# Side-chain replacements in a minibinder against Klebsiella YpdB

The target was the response regulatory protein YpdB from Klebsiella pneumoniae, possibly a single domain of it. Its binding site consisted mostly of strands and loops, with exposed aromatic rings among charged residues.

Target sequence: MNIYYAEAHEKMTFVYTRRESFVMPMNITEFCSKLPTAHFFRCHRSYCVNLSKIREIEPWFNNTYVLRLRDLEFQVPVSRSKVKEFRQLMNL

Starting binder, a helical protein of 94 residues: QEEELRRIIRSLRRQIEEFRRQARELARENGLSPEEYRRLLRMLDEQRRRLERGDEDAVRRVFNFLKALIAYFPEGPANRERKDEFWRLFRRYQ

Modelled complex:
Amino acid sequence: MNIYYAEAHEKMTFVYTRRESFVMPMNITEFCSKLPTAHFFRCHRSYCVNLSKIREIEPWFNNTYVLRLRDLEFQVPVSRSKVKEFRQLMNL
Amino acid sequence: QEEELRRIIRSLRRQIEEFRRQARELARENGLSPEEYRRLLRMLDEQRRRLERGDEDAVRRVFNFLKALIAYFPEGPANRERKDEFWRLFRRYQ
Repeated sequence: MNIYYAEAHEKMTFVYTRRESFVMPMNITEFCSKLPTAHFFRCHRSYCVNLSKIREIEPWFNNTYVLRLRDLEFQVPVSRSKVKEFRQLMNL
Repeated sequence: QEEELRRIIRSLRRQIEEFRRQARELARENGLSPEEYRRLLRMLDEQRRRLERGDEDAVRRVFNFLKALIAYFPEGPANRERKDEFWRLFRRYQ
């Protein structure tokens, strides 16, 4: 299973792969902590993204970014509070 | 089915209009520059035009754009209920 990103909703975590989605009965903070930190980043209070799946880093509003992924259409936001950490991580 | 698709399109169009109606206030509250405000308006207009095609690809693209936009702007004029409804629509459409 190759995870692209995870999304928080109503105290559960929705996990997205290339073709499928799954529901994990835990909050996103707990779920994200179980993932390899070399590859996953909590980019938003509601999202955790697989850094190896990022296809393009697009400028958004207020010097933030949205992340375009391989194979998926959803644009994953990097929240204002996570931008500095994201830039350091990605050498931006 | 076709009726469900038309219902989704109407919902997305309504969301675009609401964002457009509130765009100036959202820009002010979130410190967008005049250029960023105009960009927001252009992006919203693009989504409205895309929906005129009426196909599933257009719906999917508009849906994903609005989902990202809603996630970026905190609970401004849009309330939590709108976010929950949008999420339920996303799950159903997928």

Every structure and binding outcome here was computed rather than measured. Each variant was made from the best design so far, called the template.

## K67E

Introducing K67E was predicted to weaken binding greatly. Lys67, on binder helix 3, had formed a salt bridge with target Glu7 and rested against target Phe74. The variant could not be placed reliably on the target, plausibly because glutamate turned an attraction into a repulsion.

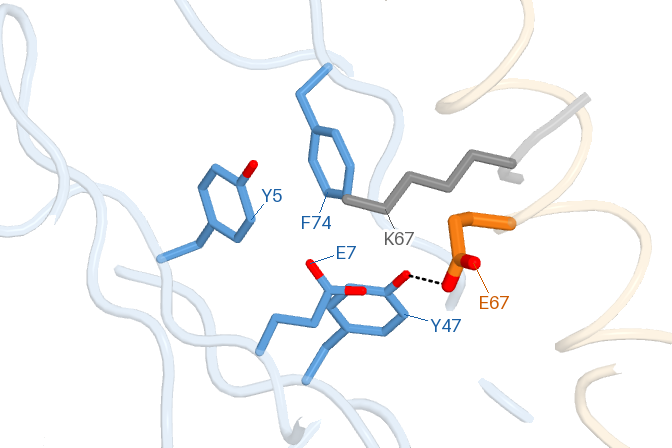
K67E, with the old side chain in gray, the new one in orange, and target Tyr5, Glu7, Tyr47 and Phe74 in blue. The close-ups each come from a single predicted structure, whose polar contacts are dashed; the text follows the consensus of the predictions, so the two can differ.

## L40V

Following L40V, the binder was expected to bind much less tightly. Leu40, on binder helix 2, had leaned against target Phe61, and no dependable complex emerged with valine. This shorter, beta-branched residue may have fitted the ring poorly, and it is also less suited to helices.

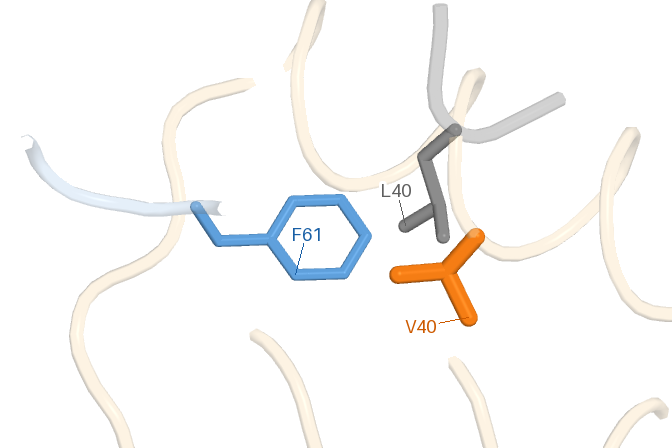
L40V beside target Phe61.

## M43K

M43K worsened predicted binding sharply. Met43, also on binder helix 2, had lain against target Trp60, while the lysine variant had no clear placement. Putting a charge where a nonpolar side chain met the indole ring was probably costly.

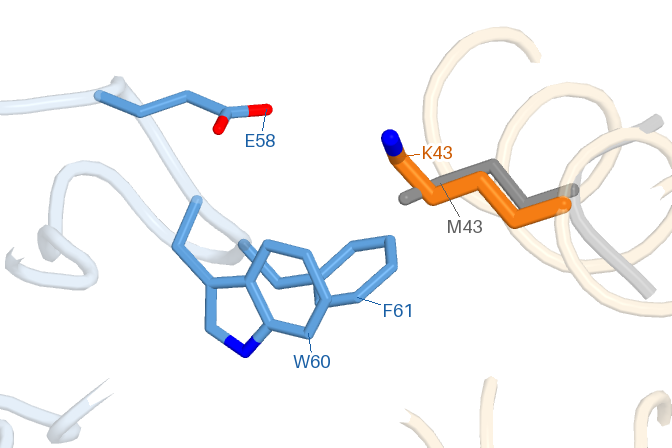
M43K near target Glu58, Trp60 and Phe61.

## R39K+F65Y+L69A

With R39K+F65Y+L69A, modelled binding suffered badly. Arg39 on binder helix 2 had hydrogen-bonded to the backbone of target Pro59. On binder helix 3, Phe65 had contacted target Trp60, while Leu69 only grazed target Trp60 and Phe61. The new arrangement was uncertain, and the loss could not be assigned to any one replacement.

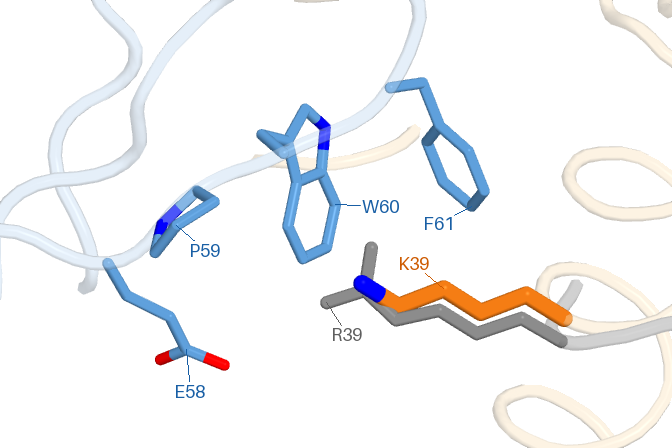
R39K near target Glu58, Pro59, Trp60 and Phe61.

## L32F+R39W

The computed effect of L32F+R39W was strongly negative. Binder loop residue Leu32 had touched target Phe61, and binder Arg39 had bonded to the target backbone nearby. Two larger rings might have crowded this region, but there was no trustworthy complex in which to check.

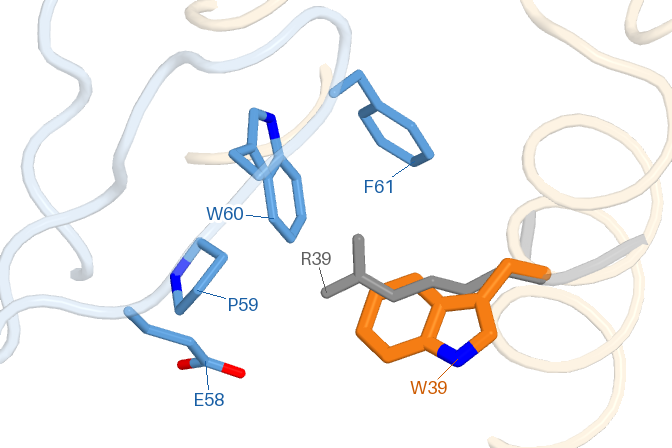
R39W, overlaid on the earlier design's pose, near target Pro59, Trp60 and Phe61.

## N64M

In the modelled complex, the N64M variant bound about as favorably as the template and was not kept. Methionine, like asparagine, reached from binder helix 3 to target Glu73 and Phe74. Elsewhere, binder Lys67 gained a hydrogen bond to target Tyr5 while binder Tyr72 lost one to target Arg80, among other shifts that may have cancelled out.

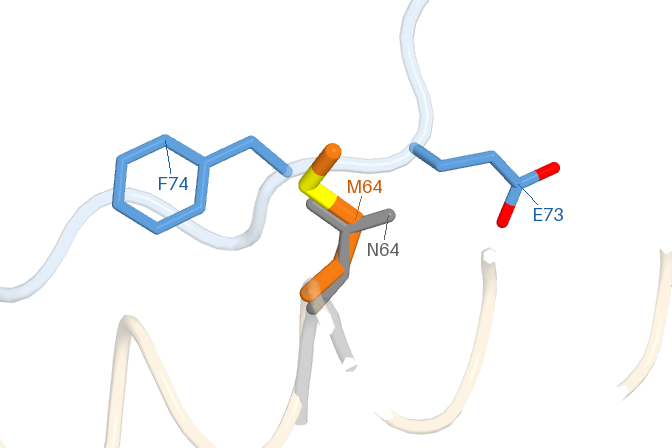
N64M beside target Glu73 and Phe74.

## N64Y

Introducing N64Y was predicted to improve binding, and this variant became the template. Binder position 64 still met target Glu73 and Phe74, so the contacts alone did not explain the gain. Tyrosine's broad ring may have covered that surface better than asparagine or flexible methionine.

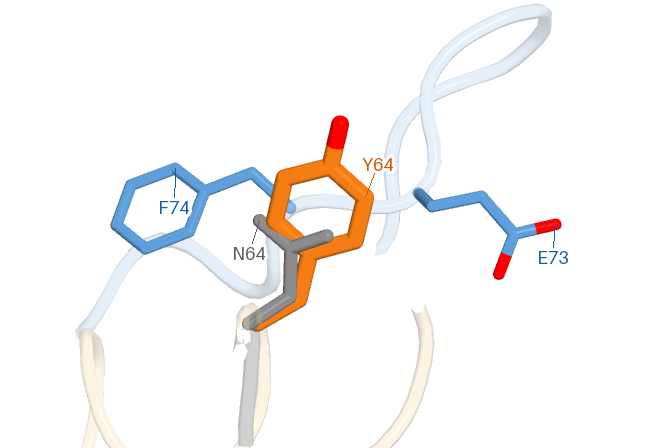
N64Y beside target Glu73 and Phe74.

## N30Q+Y72F

After N30Q+Y72F, the binder was expected to hold the target far less tightly. Asn30, on binder helix 1, had touched and hydrogen-bonded to target Arg80; glutamine kept only a backbone hydrogen bond to target Asn62.

On binder helix 3, Phe72 preserved tyrosine's packing with target Trp60 and Phe61. However, it lost contact with target Thr64 and Arg80 and, lacking a hydroxyl, the hydrogen bonds to target Asn62 and the Phe61 backbone. Either replacement could have been responsible.

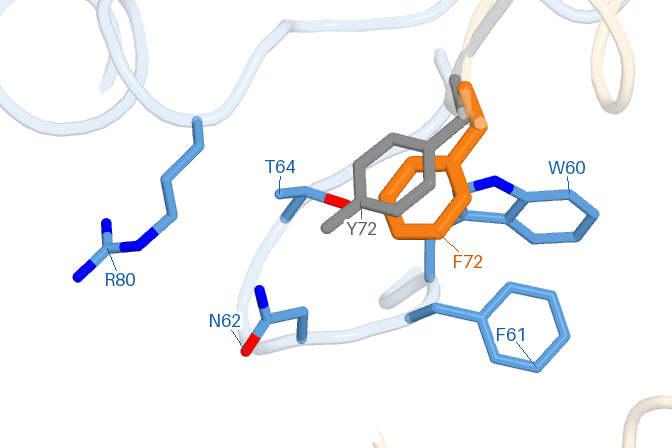
Y72F among target Trp60, Phe61, Asn62, Thr64 and Arg80.

## L40F

L40F made predicted binding much worse. Binder Phe40 still touched target Phe61, and a lost hydrogen bond between binder Arg91 and target Ser21 offered little explanation. Since valine had also fared badly, the position seemed to need leucine's size and shape.

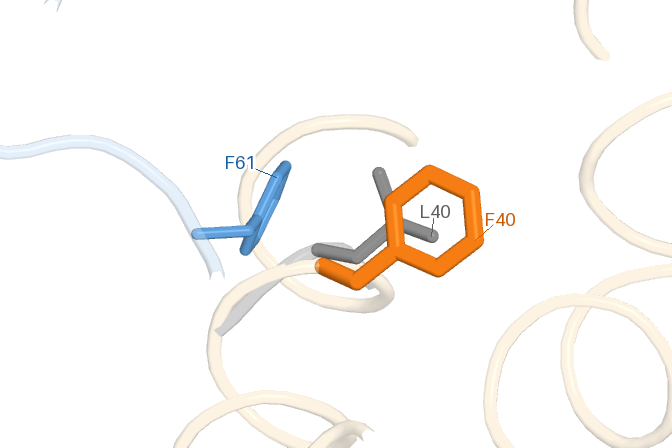
L40F beside target Phe61.

## R39V

With R39V, computed binding suffered heavily. Binder Val39 touched target Phe61, but its side chain could not supply arginine's hydrogen bond to the target Pro59 backbone. Binder Tyr72 also lost contact with target Arg80. A short nonpolar group was apparently a poor substitute for arginine's reach and polar tip.

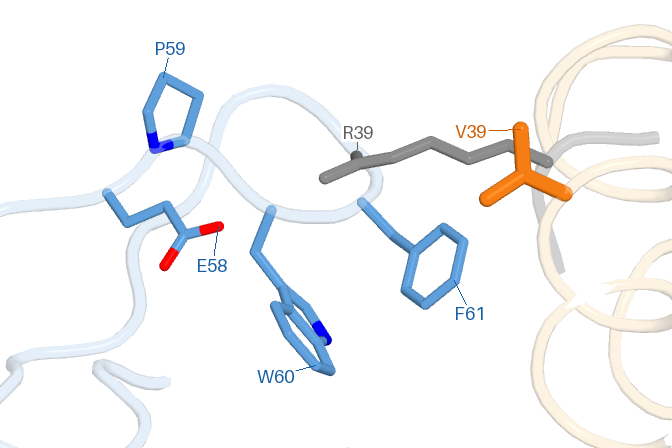
R39V near target Glu58, Pro59, Trp60 and Phe61.

## E36L

The predicted effect of E36L was severely negative. Glu36, on binder helix 2, had both packed against target Phe61 and hydrogen-bonded to the backbone of target Asn62. Leucine left the complex ill-defined, perhaps because its side chain cannot accept that bond.

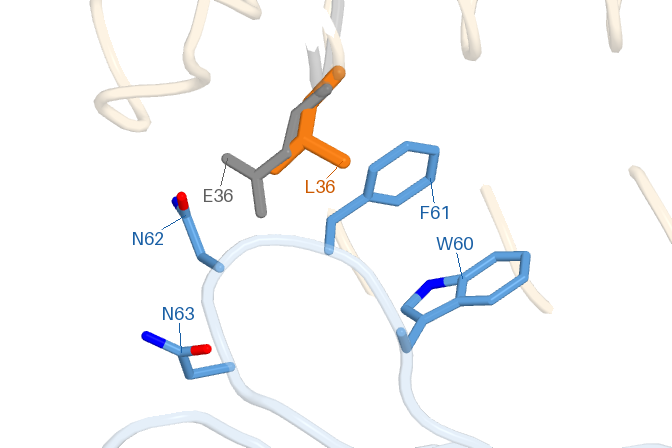
E36L near target Trp60, Phe61, Asn62 and Asn63.

## L32K+Y64H

The L32K+Y64H variant was modelled to bind far less favorably than the template. Binder Leu32 had contacted target Phe61, and binder Tyr64 had covered target Glu73 and Phe74. No reliable arrangement was found. A charge beside the first patch, a smaller polar ring on the second, or both could have caused the loss.

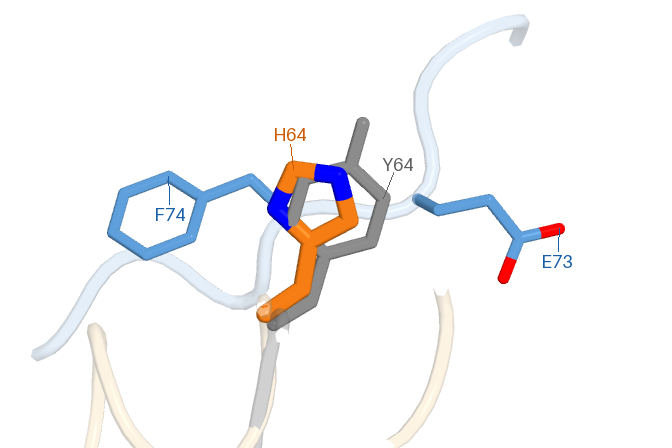
Y64H, overlaid on the earlier design's pose, beside target Glu73 and Phe74.

## A68P

Introducing A68P was predicted to weaken binding substantially. Ala68, on binder helix 3, had touched target Gln75, and proline also reached target Phe74 and Pro77. Yet binder Arg39 and Tyr72 both lost their hydrogen bonds to the target backbone. Proline lacks the amide hydrogen that a helix relies on, so distortion may have outweighed the added packing.

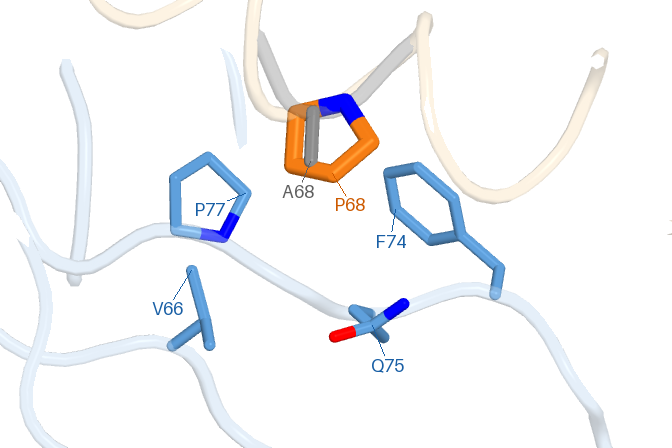
A68P among target Val66, Phe74, Gln75 and Pro77.

## K67A

Following K67A, the binder was expected to bind much more weakly, and its position on the target became uncertain. Alanine could not reproduce lysine's salt bridge to target Glu7 and offered little surface to target Phe74. Because alanine adds no repulsion, this suggested that the lysine itself was valuable.

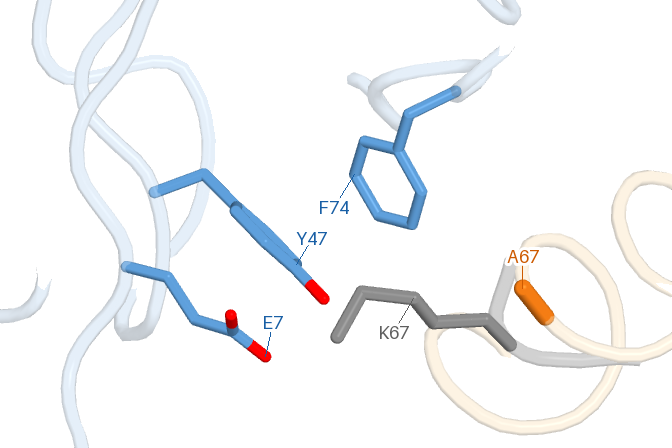
K67A near target Glu7, Tyr47 and Phe74.

## A68L+Y72H

A68L+Y72H improved predicted binding, and both replacements joined N64Y in the template. Where alanine had met only target Gln75, binder Leu68 also reached target Trp60, Val66, Phe74 and Pro77. Binder His72 kept tyrosine's contacts with target Trp60 and Phe61 and its hydrogen bond to target Asn62, though not the bond to the Phe61 backbone.

Leucine may have filled a hydrophobic space without proline's strain, while histidine remained both aromatic and polar, but neither was tested alone. Binder Arg39 traded its bond to target Pro59 for packing against target Phe61, so that bond appeared dispensable here.

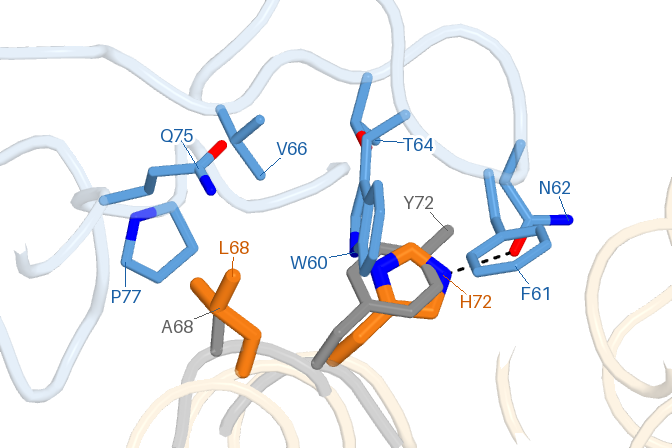
A68L+Y72H among target Trp60, Phe61, Asn62, Val66, Gln75 and Pro77.

## N30F+R39W

With N30F+R39W, modelled binding suffered greatly. Binder Phe30 lost asparagine's hydrogen bonds to target Asn62 and Arg80 and only brushed the former. Binder Trp39 added target Trp60 to the existing Phe61 contact, but binder Met43 lost both rings. Tryptophan may have displaced a useful neighbor, although its effect could not be separated from that of N30F.

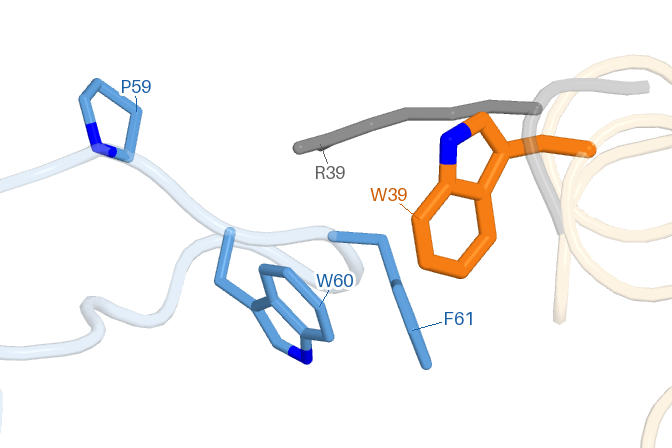
R39W near target Pro59, Trp60 and Phe61.

## I9T+L32F+E36D

The computed effect of I9T+L32F+E36D was positive, and all three were kept. Position 9, on binder helix 1, had no consistent target contact before or after. Binder Phe32 retained leucine's contact with target Phe61 and added target Asn62, to which binder Gly31 gained a backbone hydrogen bond. Binder Asp36 preserved glutamate's packing against target Phe61 and its bond to the Asn62 backbone, consistent with a need for an acceptor there.

No single replacement could be credited. Still, L32F was tolerated here, hinting that R39W had been the problem in their earlier pairing.

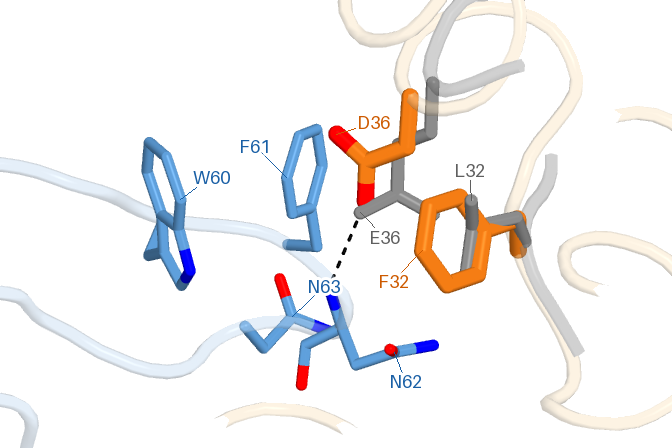
L32F+E36D near target Trp60, Phe61, Asn62 and Asn63.

## The final design: I9T+L32F+E36D+N64Y+A68L+Y72H

The best design had a confidently modelled interface and was predicted to bind far better than the starting binder.

Final sequence: QEEELRRITRSLRRQIEEFRRQARELARENGFSPEDYRRLLRMLDEQRRRLERGDEDAVRRVFYFLKLLIAHFPEGPANRERKDEFWRLFRRYQ

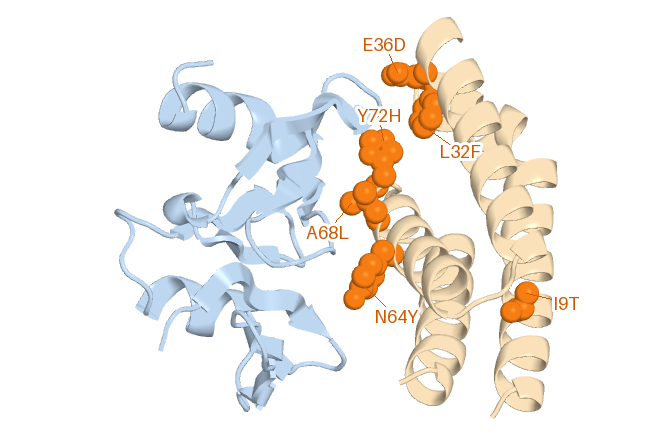
The final complex, with the target in pale blue, the binder in pale orange and side chains that differ from the start as orange spheres.

## What this target wanted from a binder

The predictions favored surrounding target Trp60 and Phe61 with well-fitted nonpolar side chains: binder Leu40 and Met43, plus Phe32 and Leu68 in the combinations tested. They also favored hydrogen-bonding partners for that target loop, namely binder Asn30, a carboxylate at 36, arginine at 39 and a polar ring at 72. Near target Phe74, they preferred binder Tyr64 together with Lys67, which paired with target Glu7.

Binder changes to avoid were removing or reversing the charge at 67, adding one at 43, resizing Leu40, putting nonpolar residues at 36 or 39, and placing proline at 68. Extra packing tended to be favored only when the helices and most of the surrounding polar contacts could be preserved.